Side-chain swaps in a minibinder against a SUMO-like protein

The target is small ubiquitin-related modifier 4-like from Malvoideae: MVGKERVTAATQSTLISLSRVKEEDPIVVKVQGQTQANTLNYWMGRNTPLRFLMRDYCERTGAVFKYTTFHVDGLRIASTKTPHDLGMEDGDIIDANSNQSGG

The starting binder has 81 residues: LSVKELRGMFRSGVRRAQSLPAANREEVVKYLENVYKMARAMEGSLDKKDRESAGRLMKRITLAINFLEEQIKAAKLAAAQ

Here is the predicted structure of the unmutated complex.
């Protein structure tokens, strides 16, 4: 598996743009996984639903979307919410946690 | 006192709540209500950028309080059974 180390190197130097940003004040959101290898930075609009960030994160890290939960300041994030809805700031950290199936 | 410092206080409150049994988190709810009041009180003296940041913080605090109150209610109901 081309692995966690290559992903780690890429995520240390990579900022992922989710889509063409149409808003005046986009933000950078760090998604922090259970290991440093699964930490990615996203540039996104404040009115872009976080499901786009969540799906992209799961695809890039190999996590299963159905079994991955996302939190900001310990509060679980619904995939339909936007950074605006949650009062997020530039540089905020989302914690991603993958539960195993059946567990 | 700045919006950044209030955000730090908010995050400290969240960490405090995580260290407590759910039934005992009422003290954190009261603490967070106070941080909310501080942010609201300073809004009128802030420039536009900081006023917007204070608004975002107040929104996060409201979400956190609602979540904690539901946890406290659920934990107290479970303990009563």
């Amino acid at each position: 598996m081309v692995g966690k180390e290559r992903v780690t190197a890429a995520t240390q130097s990579t900022l992922i743009s989710l889509s063409r940003v149409k808003e005046e004040d986009p933000i950078v959101v760090k998604v922090q996984g259970q290991t440093q290898a699964n930490t990615l930075n996203y540039w996104m609009g404040r009115n872009t639903p976080l499901r786009f960030l969540m799906r992209d994160y799961c695809e890039r890290t190999g996590a299963v979307f159905k079994y991955t939960t996302f939190h900001v300041d310990g509060l679980r994030i619904a995939s339909t919410k936007t950074p605006h809805d949650l009062g997020m700031e530039d540089g905020d950290i989302i914690d991603a946690n993958s539960n195993q199936s059946g567990g | 006192l700045s919006v950044k410092e209030l955000r730090g206080m908010f995050r400290s409150g969240v960490r405090r709540a995580q260290s407590l049994p759910a039934a005992n988190r009422e003290e954190v709810v009261k603490y967070l209500e106070n941080v909310y009041k501080m942010a609201r009180a300073m809004e009128g003296s802030l420039d536009k950028k900081d006023r917007e940041s204070a608004g975002r913080l107040m929104k996060r605090i409201t979400l956190a309080i609602n979540f904690l109150e539901e946890q406290i209610k659920a934990a107290k109901l479970a303990a009563a059974q």

The target site combines acidic loop residues (D73, E89, D92) with L75, G87, R46 and a helical stretch from H84 to L86. The binder faces it with helices 1 and 3. All structures and binding changes here come from computation, and none has been observed in an experiment. Each mutant is made from the working design, the best so far, and residues belong to the binder unless marked as the target's.

1. Does a mutant with F to A at position 10, V to R at 14 and Q to F at 18 retain, exceed or fall short of the starting binding? It is predicted to fall far short. In helix 1, F10 and V14 rest against target D73, while Q18 grazes target G74. The mutant cannot be placed reliably, perhaps because removing a ring and adding long or bulky neighbours spoils the fit to this loop.

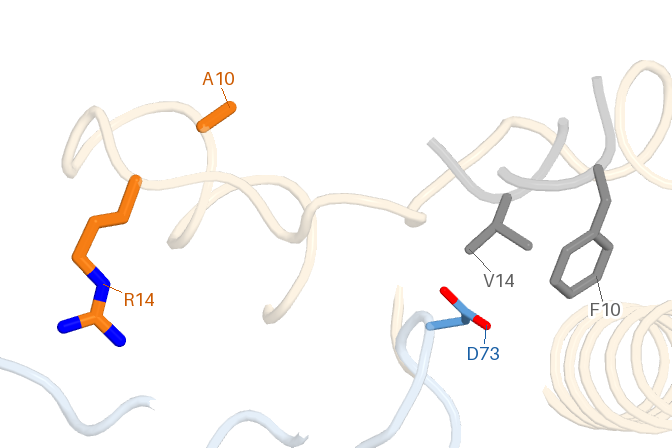
F to A at 10 and V to R at 14 near target D73, with old side chains gray, new ones orange and target residues blue. Here and below, any dashes link polar atoms that lie close in one sampled model; some don't hold up in repeat predictions, and the text doesn't count them.

2. In which direction do R to H at position 11, R to A at 56 and R to L at 60 push binding? Sharply downward, by prediction. R11 and R60 each form salt bridges with target D73 and D92, and R56 pairs with target E89. No dependable complex emerges, plausibly because so much positive charge is withdrawn from an acidic site.

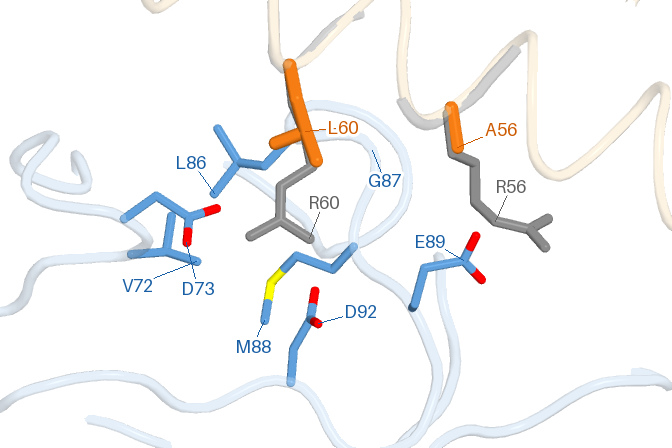
R to L at 60 and R to A at 56, with target D73, E89 and D92.

3. Does F to N at position 67 make the binder hold more tightly? No, predicted binding is essentially unchanged. Asparagine lies against target L75 as the ring did, and nearby L63 in helix 3 now meets that leucine too. The ring seems dispensable, but the swap is not kept.

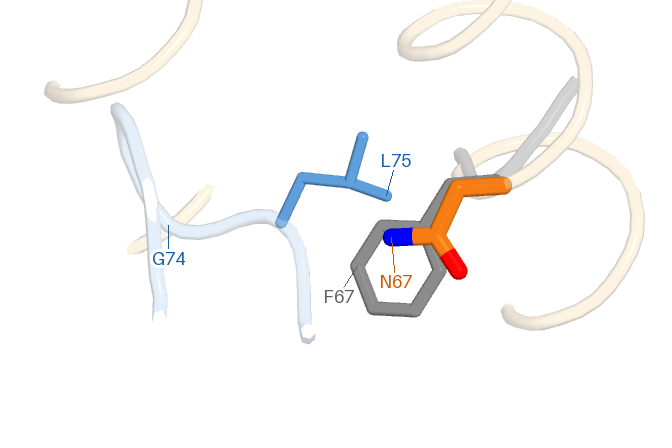
F to N at 67 beside target G74 and L75.

4. Does R to Q at position 11 cost any binding? No, it gains predicted binding, and this mutant becomes the working design. Neutral glutamine trades salt bridges with target D73 and D92 for a hydrogen bond to the latter. R7 moves its salt bridge from target E89 to target D92, R15 pairs with target D95, and R60 bonds to the backbone of target G87. S53 loses its bond to target E89, while R56 leaves the like-charged target R46. Less crowding among arginines may explain the gain.

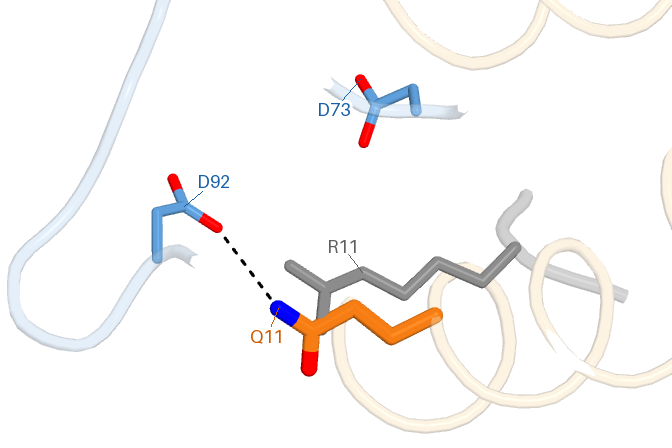
R to Q at 11 beside target D73 and D92.

5. With R to K at position 15, R to Y at 56 and L to S at 63, does binding match, exceed or fall short of the working design's? It falls far short in the model, with no trustworthy placement. R15 and R56 pair with target D95 and E89 respectively, and L63 brushes target L75. Losing the charge at 56 is a possible cause, though no swap is isolated.

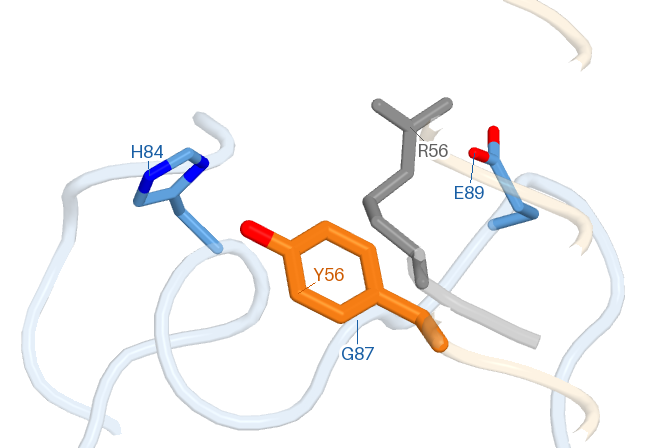
R to Y at 56 near target H84, G87 and E89.

6. Which way do Q to K at position 18, L to F at 63 and A to E at 74 move binding? Far downward, as computed. Q18 only skims target G74 and D95, L63 skims target L75, and A74 has no lasting contact. Such faint contacts do not explain why the mutant finds no settled position.

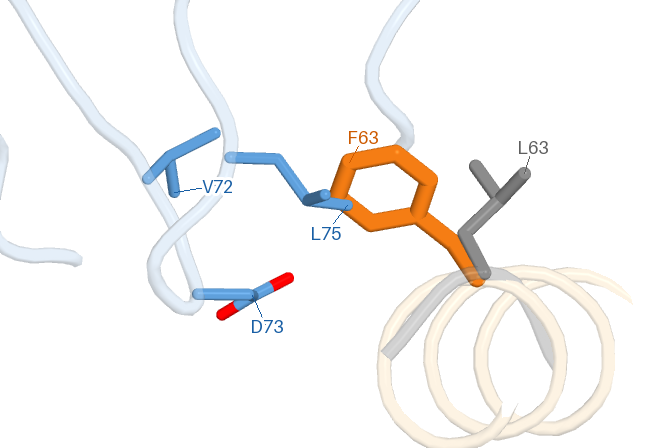
L to F at 63 near target V72, D73 and L75.

7. Does a mutant with F to Y at position 10, D to S at 47 and K to A at 73 bind more tightly? No, predicted binding is much weaker. The ring at 10 still rests on target D73, and neither loop position 47 nor helix 3 position 73 steadily touches the target. R15 loses target D95 and R60 loses its bond to the backbone of target G87, but no single swap can be blamed.

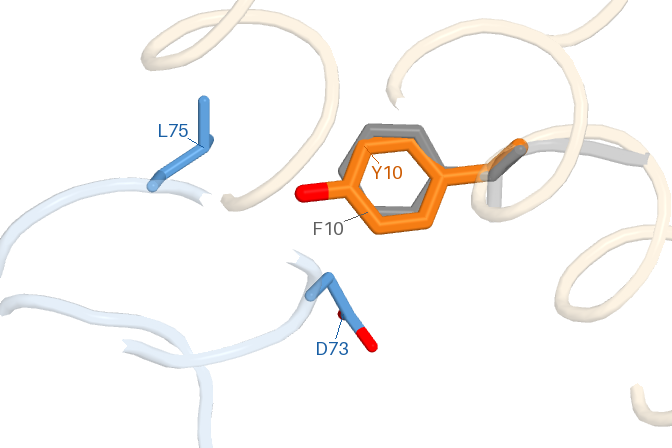
F to Y at 10 beside target D73 and L75.

8. Does R to S at position 7 cost anything? Yes, much of the predicted binding is lost, along with any reliable placement. From helix 1, R7 lies against target E89, hydrogen-bonds to the backbone of target D90 and pairs with target D92. Short, uncharged serine probably cannot fill these roles.

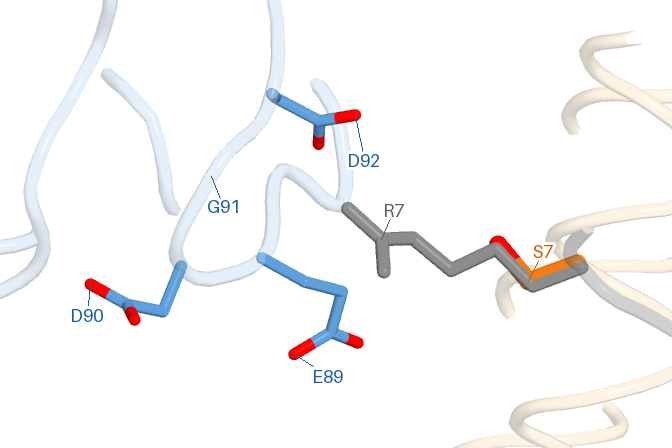
R to S at 7 near target E89, D90 and D92.

9. Do S to D at position 53, R to L at 60 and F to L at 67 leave binding level with, above or below the working design's? Far below, by prediction, and the complex is uncertain. Leucine cannot replace the salt bridges from R60 to target D73 and D92, and aspartate at 53 may repel nearby target E89. The effect of the swap at 67, beside target L75, cannot be separated.

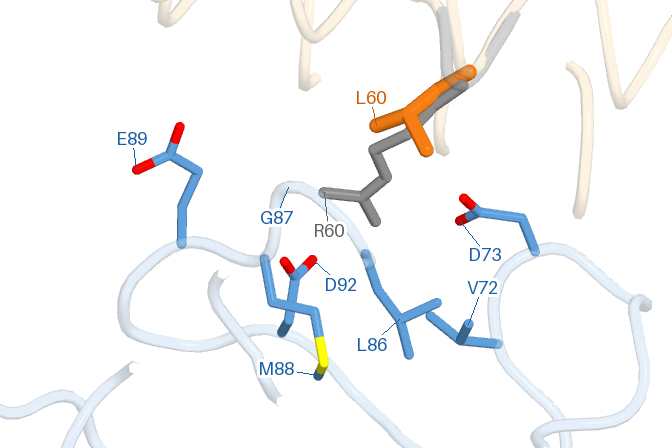
R to L at 60 near target D73, G87 and D92.

10. In which direction does R to Y at position 7 push binding? Steeply downward in the model, which finds no convincing complex. Tyrosine offers bulk and a hydroxyl but no charge for target D92. Together with the serine result, this suggests that the position needs arginine's reach and positive tip.

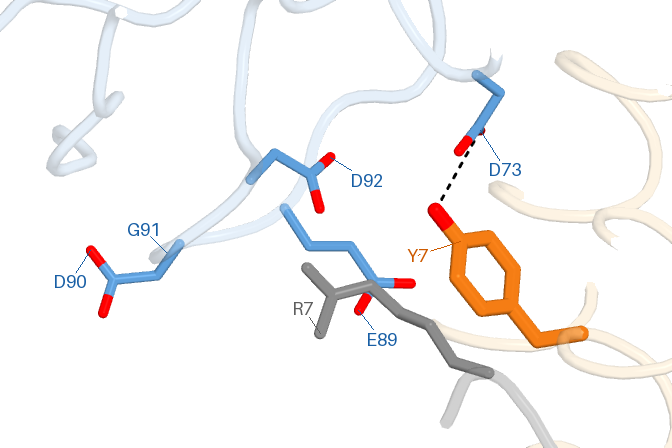
R to Y at 7 near target D73, E89 and D92.

11. Does R to H at position 15 tighten binding? No, computed binding is weaker. Shorter, mostly neutral histidine loses the salt bridge from helix 1 to target D95. R7 also shifts from target D92 to target E89, and R60 releases the backbone of target G87, so the cost may be spread across the interface.

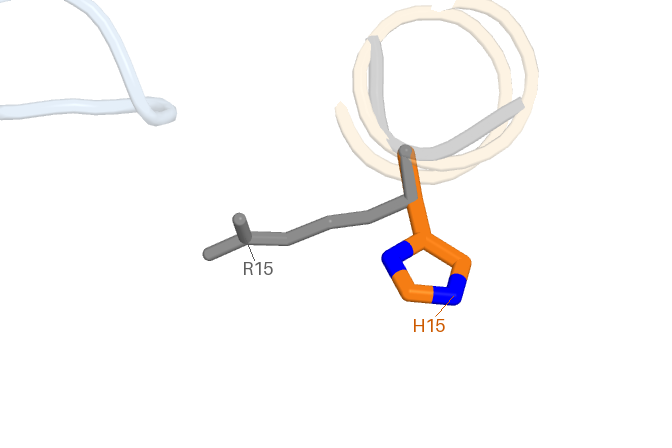
R to H at 15, with no target residue close enough to draw.

12. Is there a cost to A to P at position 22, E to S at 27 and N to D at 66? Yes, a large predicted loss. These positions, in a loop, helix 2 and helix 3, have no stable target contact before or after. R15 loses target D95 and R60 its bond to target G87, but the contacts do not show why. An indirect effect on the binder's shape is possible.

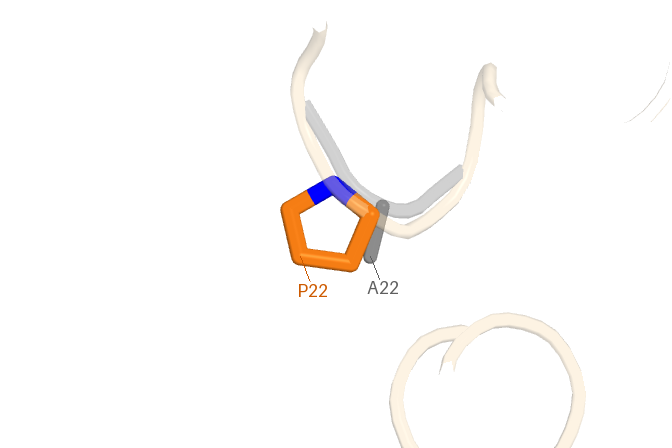
A to P at 22, with no target residue within drawing range.

13. Does the mutant with R to K at position 60 retain, exceed or fall short of the working design's binding? It is expected to fall far short, and has no dependable placement. R60 links helix 3 to target D73, D92 and the backbone of G87. Lysine keeps the charge, so arginine's broad, branched tip is probably better at holding several partners together.

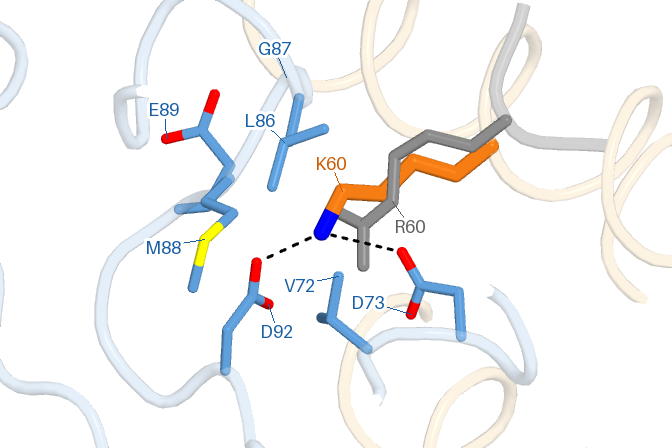
R to K at 60 among target D73, G87 and D92.

14. Which way does R to S at position 60 send binding? Far downward, by prediction, leaving no credible bound arrangement. Serine has neither the charge nor the length that presumably lets R60 span target D73 and D92.

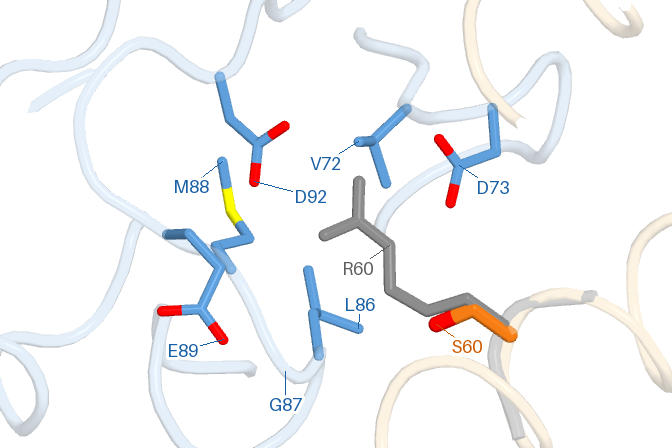
R to S at 60 near target D73, G87 and D92.

15. Does a mutant with R to K at position 40, R to K at 60 and A to F at 64 bind more tightly? No, modelled binding is weaker. K60 keeps the salt bridges to target D73 and D92 but not the bond to the backbone of target G87. F64 presses on target L75, which alanine only grazed, and position 40 in helix 2 makes no steady contact. The loss is milder than with K60 alone, perhaps because the added packing steadies the complex.

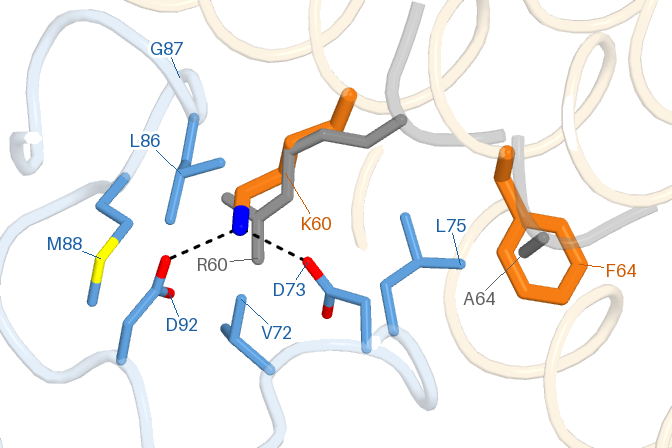
R to K at 60 and A to F at 64, with target D73, L75 and D92.

16. Do F to Y at position 10, A to Q at 64 and F to N at 67 cost any binding? No, predicted binding rises, and all three swaps join the working design. Y10 keeps its packing on target D73 and adds a hydrogen bond to it. Q64 bonds to that residue's backbone and, like N67, lies against target L75. R7 returns to a salt bridge with target E89, and R15 loses target D95. The new hydrogen bonds plausibly help, but credit cannot be assigned: N67 alone is neutral earlier, and Y10 also appears in a much poorer mutant.

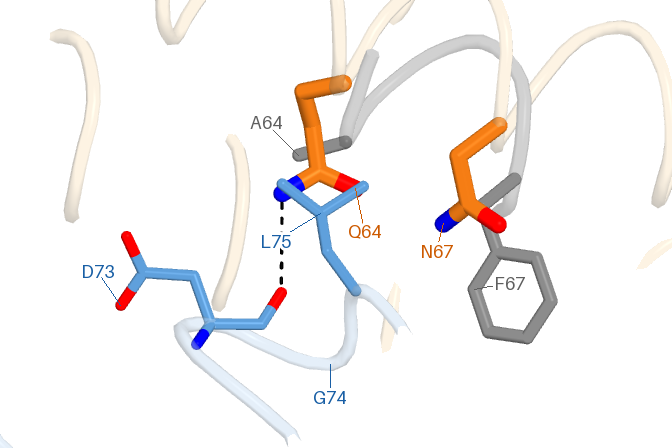
A to Q at 64 and F to N at 67, with target D73, G74 and L75.

17. Does K to I at position 59 preserve, raise or lower binding? It is predicted to preserve it, and the working design keeps lysine. K59 hydrogen-bonds to target H84 and touches target D85 and G87, whereas isoleucine sits against target L86 and G87. Nonpolar contact appears to offset the lost bonds.

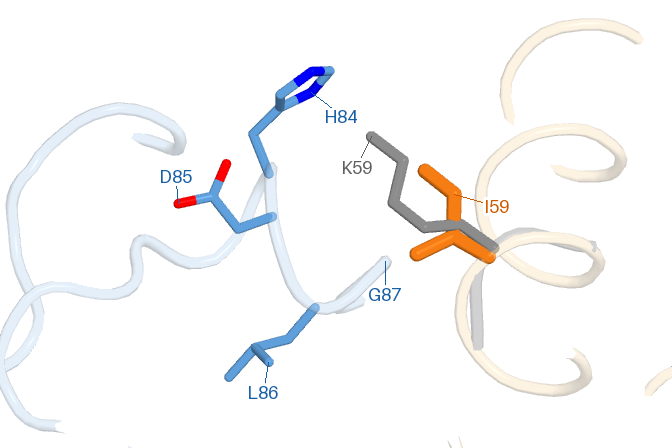
K to I at 59 beside target H84, D85, L86 and G87.

18. In which direction do Q to K at position 11, R to W at 56 and Q to N at 64 push binding? Strongly downward, as computed, with no reliable complex. Q11 now only brushes target D73. Tryptophan cannot replace the salt bridge from R56 to target E89, and asparagine may be too short to reach the backbone of target D73 as Q64 does. Any of the swaps could contribute.

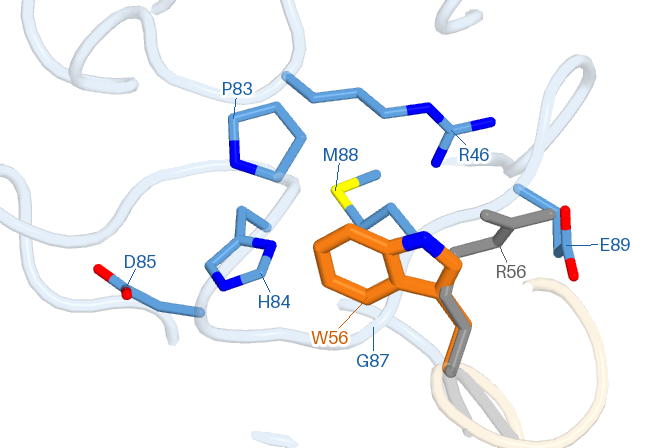
R to W at 56 near target R46, G87 and E89.

The best design is mutant 16, which carries Y10, Q11, Q64 and N67 and is predicted to bind far better than the start: LSVKELRGMYQSGVRRAQSLPAANREEVVKYLENVYKMARAMEGSLDKKDRESAGRLMKRITLQINNLEEQIKAAKLAAAQ

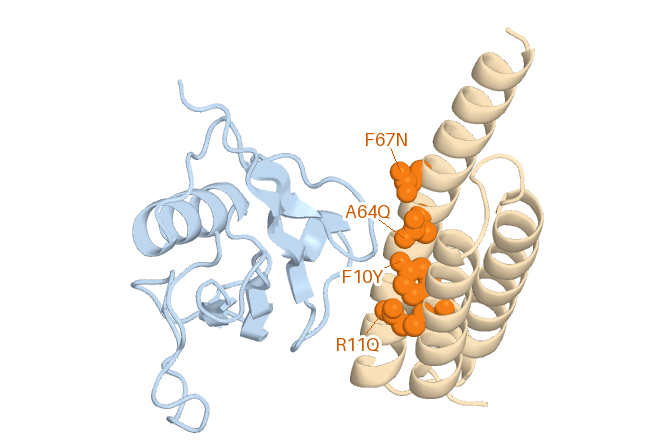
The final complex, with the target pale blue, the binder pale orange and side chains that differ from the start as orange spheres.

The predictions favor arginine at position 7, facing target E89 and D92, and at 60, spanning target D73 and D92. Every single swap tried at either is very costly, even lysine at 60. R56 beside target E89 also looks worth keeping, although it is only ever changed alongside other positions. More positive charge is not always better, since glutamine outperforms arginine at 11.

Around target D73 and L75, the predictions favor side chains that both pack and hydrogen-bond, as Y10 and Q64 do in combination with N67. Position 67 tolerates phenylalanine or asparagine, and 59 lysine or isoleucine. The main thing to avoid is replacing the anchoring arginines with short, nonpolar or aromatic side chains.